Side-chain changes in a minibinder against a DsbA-like protein

The target is a DsbA-like thioredoxin domain-containing protein, or one domain of it: MKLIFVGDPMCSWCYGFHKEMTTLVEAMPDLEVQVVLGGLAAGSTQLLDDAGKQFRLTHWARVEQLSGAQFNREALLARTNFVYDTEPVCRAVATARLIKPAANLLTVFGAFQRAFYVDGLDTTDGEVLAGIGASALKAQGFDVDAEAFLAVWSSDEAIKAARADFALTRRLGVSGFPSLFVEQNGKIGQLSSGYATAASVQQTLMRLAA

The starting design is a 78-residue minibinder: SNVTKNELIKIIQYVIRFAERFLRKARRFGQKGDARRLENLIKDLKALLAKTQAGKEKEVEKFYQQFEAIFAKYFDIL

Co-folded model of the target and the binder:
Amino acid sequence: MKLIFVGDPMCSWCYGFHKEMTTLVEAMPDLEVQVVLGGLAAGSTQLLDDAGKQFRLTHWARVEQLSGAQFNREALLARTNFVYDTEPVCRAVATARLIKPAANLLTVFGAFQRAFYVDGLDTTDGEVLAGIGASALKAQGFDVDAEAFLAVWSSDEAIKAARADFALTRRLGVSGFPSLFVEQNGKIGQLSSGYATAASVQQTLMRLAA
Amino acid sequence: SNVTKNELIKIIQYVIRFAERFLRKARRFGQKGDARRLENLIKDLKALLAKTQAGKEKEVEKFYQQFEAIFAKYFDIL
């Protein structure tokens, strides 16, 4: 039995959901988790103008109300000439998977979320992403420097890996994030779309395992 | 919130464009339930956009509250 988490590190609801995912994994330490990059706004060319900032602040307020997650609103408001393209950060998660398949990819995903939402870093910039990704892998005991990470992130292999995840997201029928699926006996079933508590997901998984 | 009429118009237009991207994805991949919900969201936003464009500045807070209600109803698919 494997849990499939479909998300995007620059999706605010995925960020608000991270605490539930952490709680679930801690309660079920033998649960295999596959992270699939959804590409919420992958390939967007739309500038984050004042209207876009206000929409995202409204969305962040709702996520904060439901999840308690903290957001660096000043960093969002201060951005200029910023295109909200989520492909670079999705590819960075895929890069970590390529470099170290044994890494805890949900933790790496969380590091990119905190970089964007808490630290206000530009998670569309390859050098910024490489620094975050290398540090996240080092924290897990893997010897990876930022230059090596950046080289893989820039490669056709990483680009194709992210695109494969986007294609899988579409085949799973995902149109909103986050989404949870379970794979059991070669079959995939949807557990949730949007917010779900760790307790409710755990209860469903335990019923399926019985 | 302290938004002007023109600012609210731009916010509603932005969210319509954002929702239309998701609708195209949902239609492409045969997700009929999600597509129907996104169509209803876009319809509600377009109706509110028309009301906001025709309305007066003093009515903007009322329209903003309506925008927030629409957003809350469809939050799980944006």
């Amino acid at each position: 039995m494997k849990l499939i988490f479909v998300g995007d590190p620059m999706c605010s609801w995925c960020y608000g959901f991270h605490k539930e995912m952490t709680t679930l994994v801690e309660a079920m330490p033998d649960l295999e988790v596959q992270v699939v990059l959804g590409g919420l706004a992958a390939g967007s060319t739309q500038l984050l103008d004042d209207a876009g900032k206000q929409f995202r602040l409204t969305h962040w307020a709702r996520v904060e109300q439901l999840s308690g997650a903290q957001f660096n609103r000043e960093a969002l408001l201060a951005r200029t000439n910023f295109v909200y393209d989520t492909e670079p950060v999705c590819r960075a998660v895929a890069t970590a998977r390529l470099i170290k398949p044994a890494a805890n990819l949900l933790t790496v995903f969380g590091a990119f979320q905190r970089a964007f939402y808490v630290d206000g870093l530009d998670t569309t910039d390859g050098e910024v992403l490489a620094g975050i990704g290398a540090s996240a892998l080092k924290a897990q005991g893997f010897d990876v420097d930022a230059e090596a990470f950046l080289a893989v992130w820039s490669s056709d292999e990483a680009i194709k890996a992210a695109r494969a995840d986007f294609a899988l997201t579409r085949r799973l029928g995902v149109s909103g994030f986050p989404s949870l699926f379970v794979e059991q006996n070669g079959k995939i079933g949807q557990l949730s779309s949007g917010y779900a508590t760790a307790a409710s997901v755990q209860q469903t998984l335990m019923r399926l395992a019985a | 919130s302290n938004v002007t009429k023109n600012e609210l118009i731009k916010i509603i237009q932005y969210v319509i464009r954002f929702a239309e991207r998701f609708l195209r994805k949902a239609r492409r991949f045969g997700q009929k339930g999600d597509a129907r919900r996104l169509e209803n969201l876009i319809k509600d936003l377009k109706a509110l956009l028309a009301k906001t464009q025709a309305g007066k500045e003093k009515e903007v807070e009322k329209f903003y509250q309506q925008f927030e209600a629409i957003f809350a109803k469809y939050f799980d698919i944006l």

The binder's first and third helices lie against a helical stretch of the target running from A51 to R62, with target W13, L40 and Q46 nearby. Its second helix meets a target loop at S175, and the end of its first helix reaches target R170. Every structure and outcome here is predicted by a model, and no binding was measured. Each mutant is compared with the baseline, the best design up to that point.

D34L replaces an aspartate in the binder's second helix that hydrogen bonds to target S175. The result is a large predicted gain, and the mutant becomes the baseline. Leucine rests against S175 without the hydrogen bond, while binder I11, R21 and D76 pick up contacts with target F55, Q46 and G176, respectively. A nonpolar side chain is probably easier to bury here than a charge.

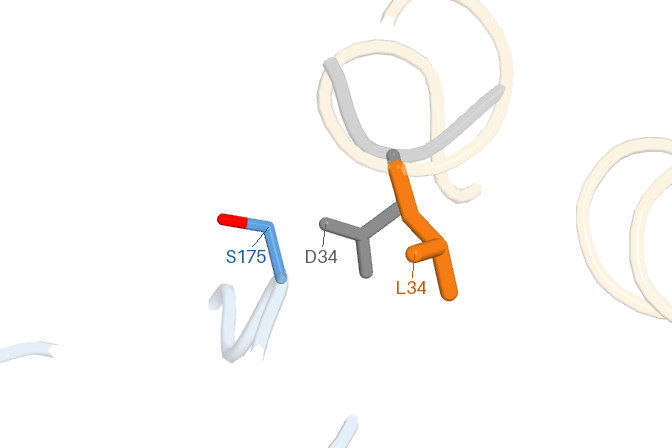
D34L beside target S175, with the old binder laid onto the new pose, the old side chain gray, the new one orange and the target blue. Throughout, dashed lines are the polar contacts of just the one model drawn; only those that persist from model to model count as bonds in the text.

F29D changes a first-helix phenylalanine that lies against target R170. Predicted binding is weaker, so F29 stays. The aspartate forms a salt bridge with R170, but that pairing may be worth less than an aromatic face against the arginine.

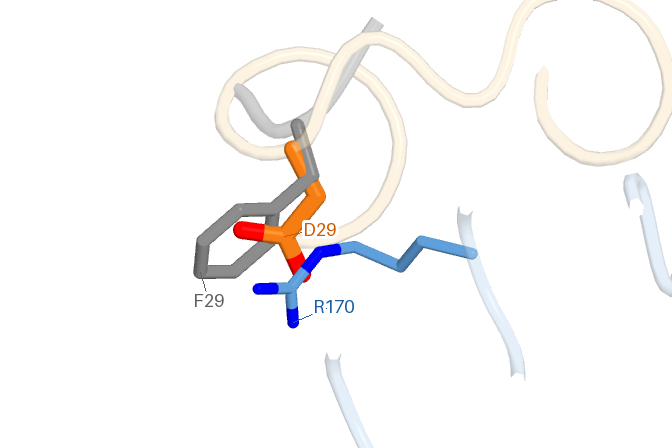
F29D next to target R170.

L34K and F75S alter the leucine beside target S175 and a phenylalanine in the binder's tail that touches target W13, H59, R62 and V63. This mutant is far less likely to bind, by the model, and is dropped. K34 still meets S175, but S75 keeps only W13, and binder I11 loses target F55. The restored charge at 34, the lost packing at 75, or both could be responsible.

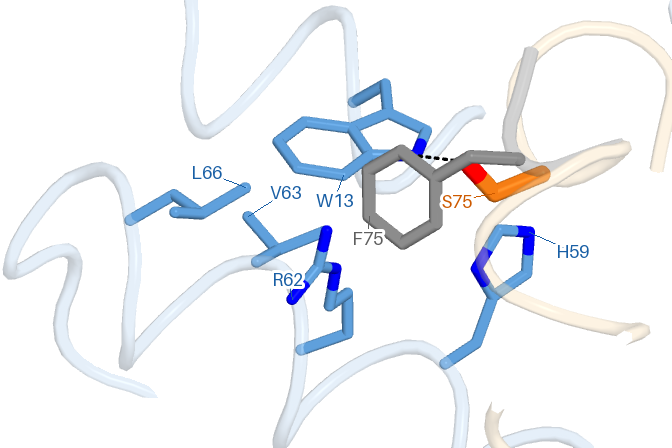
F75S among target W13, H59, R62 and V63.

Y14N comes paired with L78S. Binder Y14, in the first helix, contacts target Q46, D49, A51, G52 and F55, and the terminal L78 also touches F55. Predicted binding is greatly reduced, and neither substitution is kept. The model cannot place the binder reliably, perhaps because two sizeable side chains around F55 become small and polar at once.

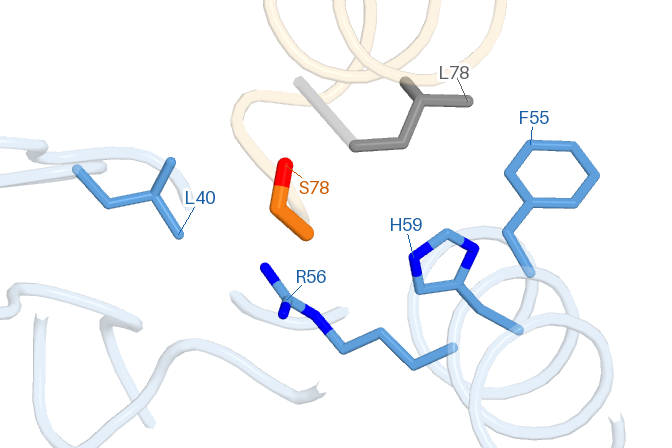
L78S with target L40, F55, R56 and H59.

Y14F removes the hydroxyl from that same tyrosine, while R21M replaces a first-helix arginine lying against target Q46. Together they bring a predicted loss, and the baseline stands. F14 keeps the tyrosine's partners except target D49, and M21 touches target S44 in place of Q46. Either missing polar group could account for the loss.

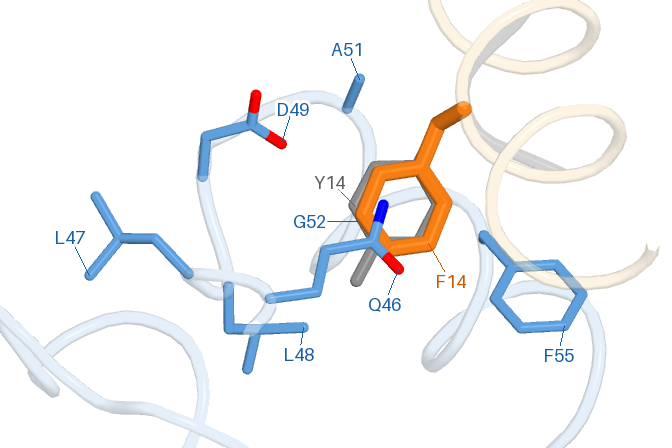
Y14F with target Q46, D49, A51, G52 and F55.

Y14Q changes only the tyrosine spanning the target patch from Q46 to F55. Predicted binding is much weaker, so Y14 remains. No dependable bound arrangement emerges, which suggests that a flexible polar side chain cannot replace the ring's broad surface.

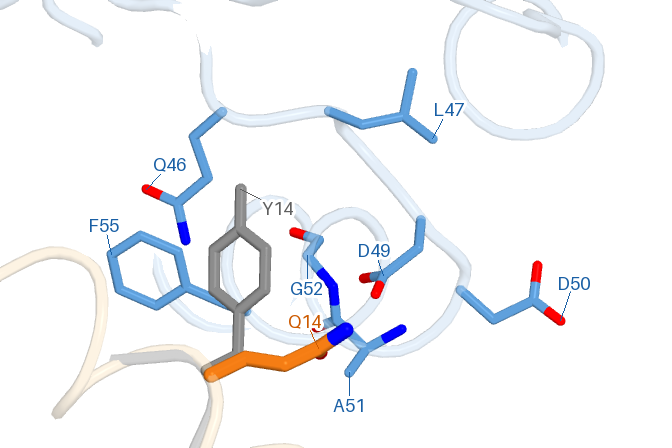
Y14Q laid onto the earlier design's pose, near target Q46, D49, A51 and F55.

F22R swaps a first-helix phenylalanine that touches target L40 for arginine. Predicted binding is improved, and R22 joins L34 in the baseline. The arginine only grazes target L40 and F177, while binder R21 trades its packing against target Q46 for a hydrogen bond to the backbone of target G43. That rearrangement may help, but R22's own contacts do not explain the gain.

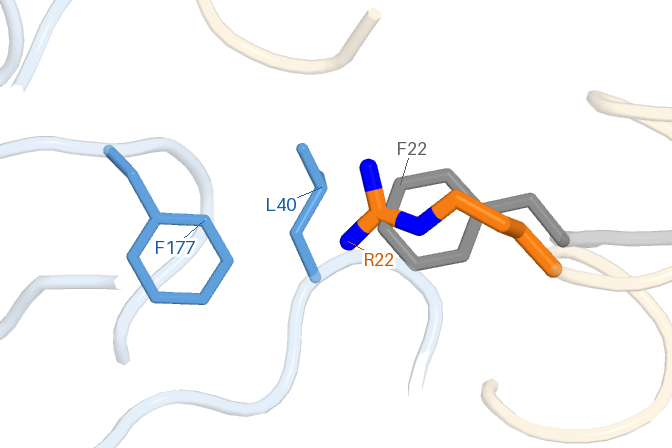
F22R near target L40 and F177.

L38Y enlarges a second-helix residue with no consistent target contact. The model finds this mutant less likely to bind, and it is set aside. The tyrosine just brushes target L40, and although contacts appear elsewhere, binder R21 loses its bond to target G43. The larger ring may disturb how the binder's helices sit.

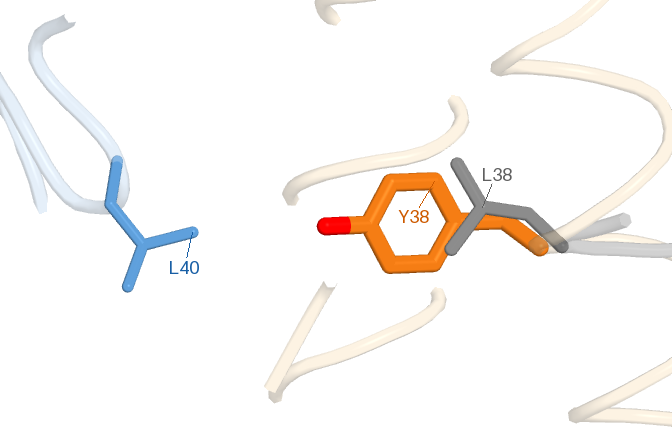
L38Y beside target L40.

R37K exchanges one positive residue for another in the second helix, where the arginine lightly touches target S175. Predicted binding is essentially unchanged, and R37 stays. Lysine hydrogen bonds to S175, and binder D76 to target S193, but such bonds may only replace ones made with water.

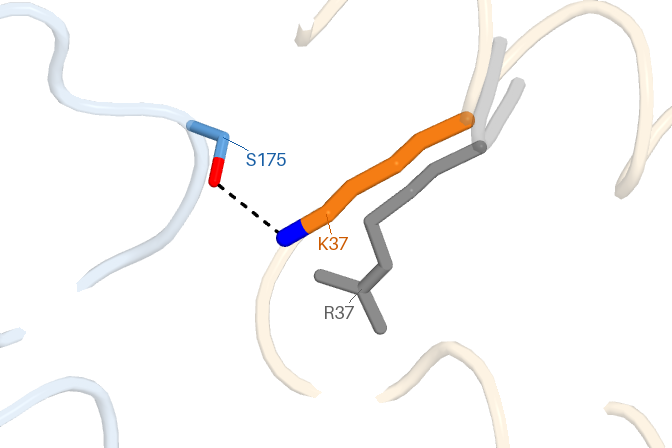
R37K beside target S175.

F18L and F75W change a first-helix ring that skims target A41, Q46 and R56, and the tail ring that now rests on target W13. There is no clear predicted gain or loss, so the baseline holds. W75 extends to target G194 and Y195, L18 makes only faint contacts, and binder F71 loses target T58. The changes may offset each other, or each may matter little.

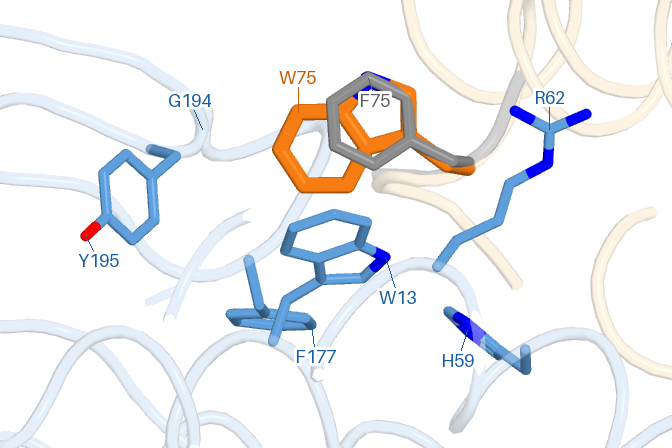
F75W with target W13, G194 and Y195.

F18S, on its own, removes the ring that skims target A41, Q46 and R56. Predicted binding stays about level, and the substitution is not carried forward. Serine scarcely reaches target Q46, and binder R21 moves its hydrogen bond from target G43 to Q46. The ring at 18 apparently contributes little.

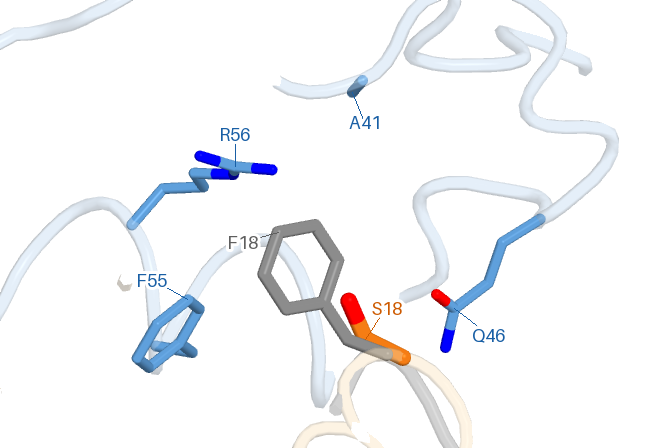
F18S with target A41, Q46, F55 and R56.

V15W and F29E alter two first-helix residues, the valine against target F55 and the phenylalanine against target R170. The predicted loss is large, and both are discarded. The model settles on no reliable complex. Tryptophan may be too bulky for the valine's space, and glutamate may share the drawback of aspartate at 29, but their effects cannot be separated.

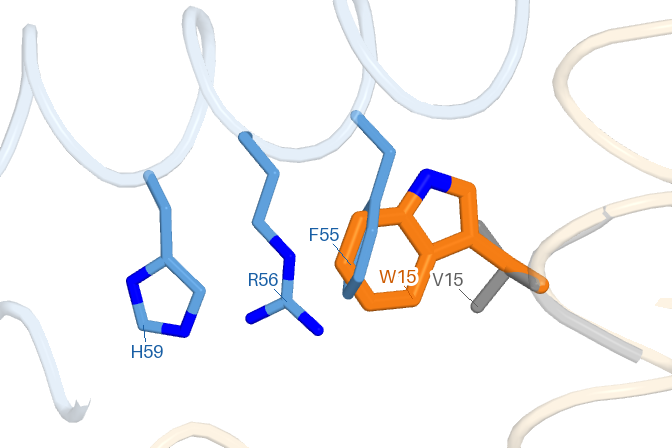
V15W laid onto the earlier design's pose, near target F55, R56 and H59.

L78F puts a ring at the binder's last position, where leucine touches target F55. By the model, the mutant is about as likely to bind as the baseline, which keeps L78. Phenylalanine holds on to F55 and adds target H59, so there seems to be room for a larger nonpolar group, though little reward.

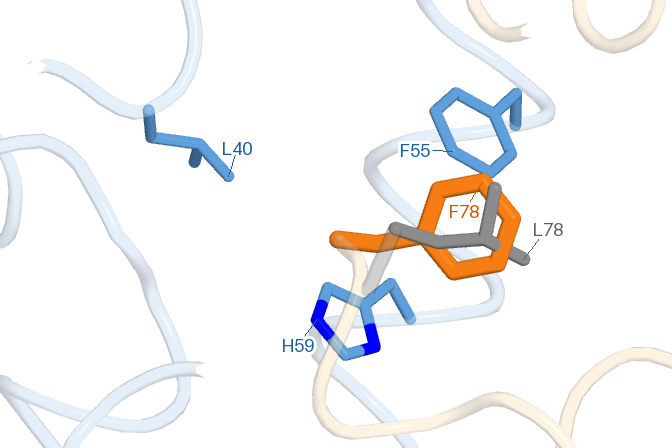
L78F with target L40, F55 and H59.

L78Q replaces that same leucine on target F55 with a polar residue of similar size. Predicted binding falls sharply, and leucine is retained. Glutamine makes only glancing contacts, and binder Y14, R21 and K25 lose hydrogen bonds to target Q46, G43 and A42, respectively. A hydrophobic residue at the tail's end probably helps seat the first helix too.

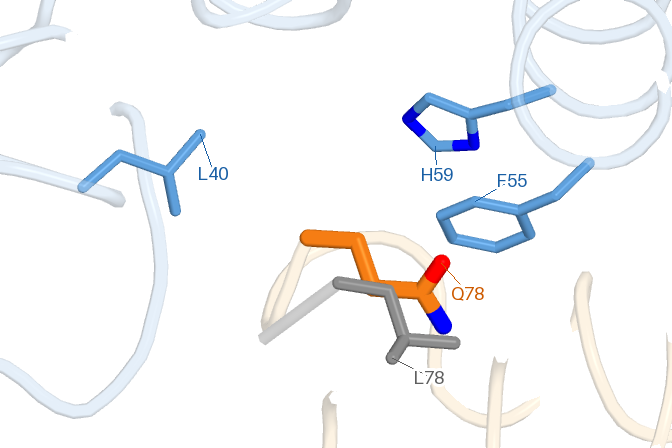
L78Q with target L40, F55 and H59.

A72G trims a third-helix alanine that is only just in reach of target R62. It makes little difference to predicted binding, and A72 stays. Glycine has no lasting target contact, consistent with a position at the edge of the interface.

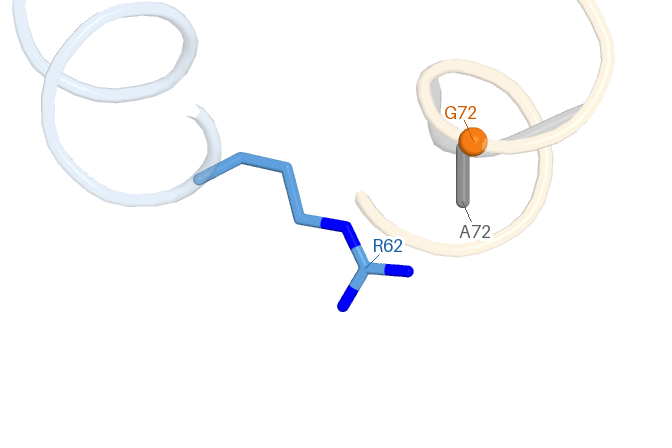
A72G near target R62.

Y14N returns, now with F71L. Binder Y14 covers target Q46, A51, G52 and F55, while F71, in the third helix, lies against target F55, T58 and H59. Predicted binding is far weaker, leaving the baseline in place. As with the other mutants lacking a ring at 14, the binder's placement is uncertain, so the cost of F71L itself is unknown.

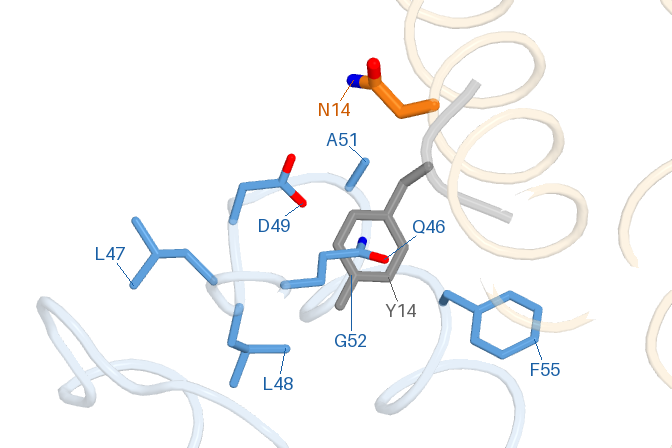
Y14N with target Q46, A51, G52 and F55.

F18M and F75G replace the ring loosely touching target A41, Q46 and R56 and the tail ring on target W13. Predicted binding is stronger, and both enter the baseline. M18 packs against target F55, the G75 backbone hydrogen bonds to target W13 and H59, and binder Y14 gains a bond to the backbone of target L47. Methionine's flexibility may help it reach F55, and glycine may let the tail draw closer, though neither substitution is tested alone.

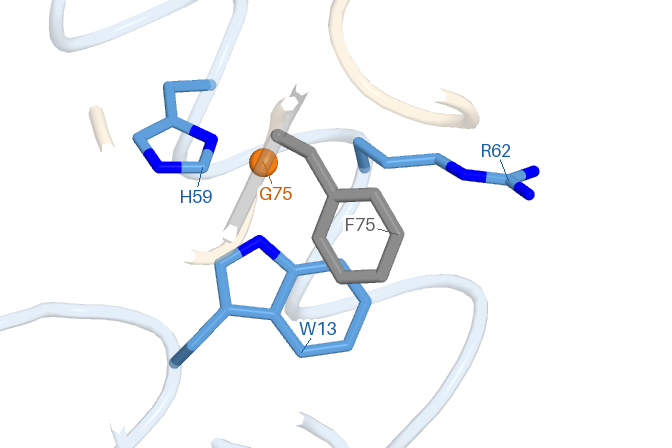
F75G with target W13, H59 and R62.

G75W and D76H change that glycine, bonded to target W13 and H59, and the neighboring aspartate, which touches target G176 and pairs backbone to backbone with target F177. The outcome is a predicted loss, and neither is adopted. W75 lies against target W13 and G194 without glycine's hydrogen bonds, and H76 keeps only the F177 bond. Binder I11 and Y14 both lose target F55, suggesting that the bulkier tail shifts the wider interface.

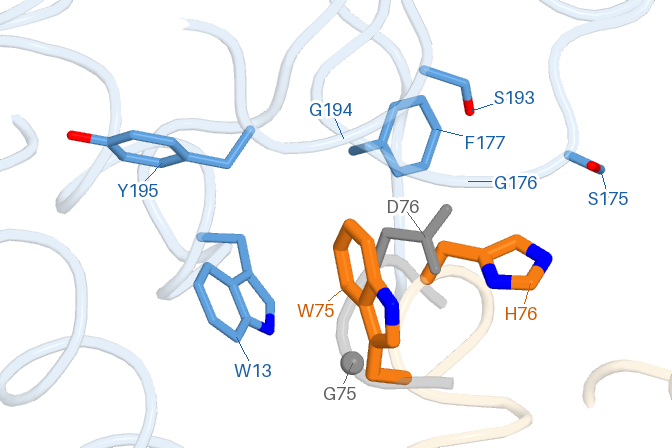
G75W and D76H with target W13, G176, F177 and G194.

The best design overall carries F18M, F22R, D34L and F75G, and has a confidently modelled interface and much stronger predicted binding than the start: SNVTKNELIKIIQYVIRMAERRLRKARRFGQKGLARRLENLIKDLKALLAKTQAGKEKEVEKFYQQFEAIFAKYGDIL

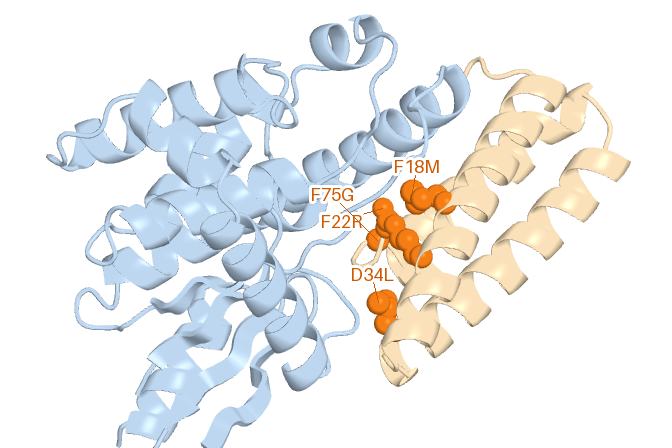
The final complex, with the target pale blue, the binder pale orange and the side chains that differ from the start as orange spheres.

The predictions favor a binder that surrounds target F55 with hydrophobic side chains, here I11, Y14, V15, M18, F71 and L78. Binder position 14 does best with tyrosine, and position 78 needs a nonpolar residue such as leucine or phenylalanine. Position 18 is more forgiving, as are the conservative substitutions at 37 and 72. Toward target R170 and S175, the model prefers phenylalanine at 29 and leucine at 34 over aspartate, even though aspartate offers a salt bridge or hydrogen bond. It also favors arginine at 22 and, together with M18, a glycine at 75 whose backbone bonds to target W13 and H59.

The substitutions to avoid, by these predictions, are polar residues without a ring at 14 or 78, a negative charge at 29 or 34, and tyrosine at 38. Tryptophan at 15, lysine at 34 and added bulk at 75 and 76 are also suspect, though that evidence comes only from paired substitutions.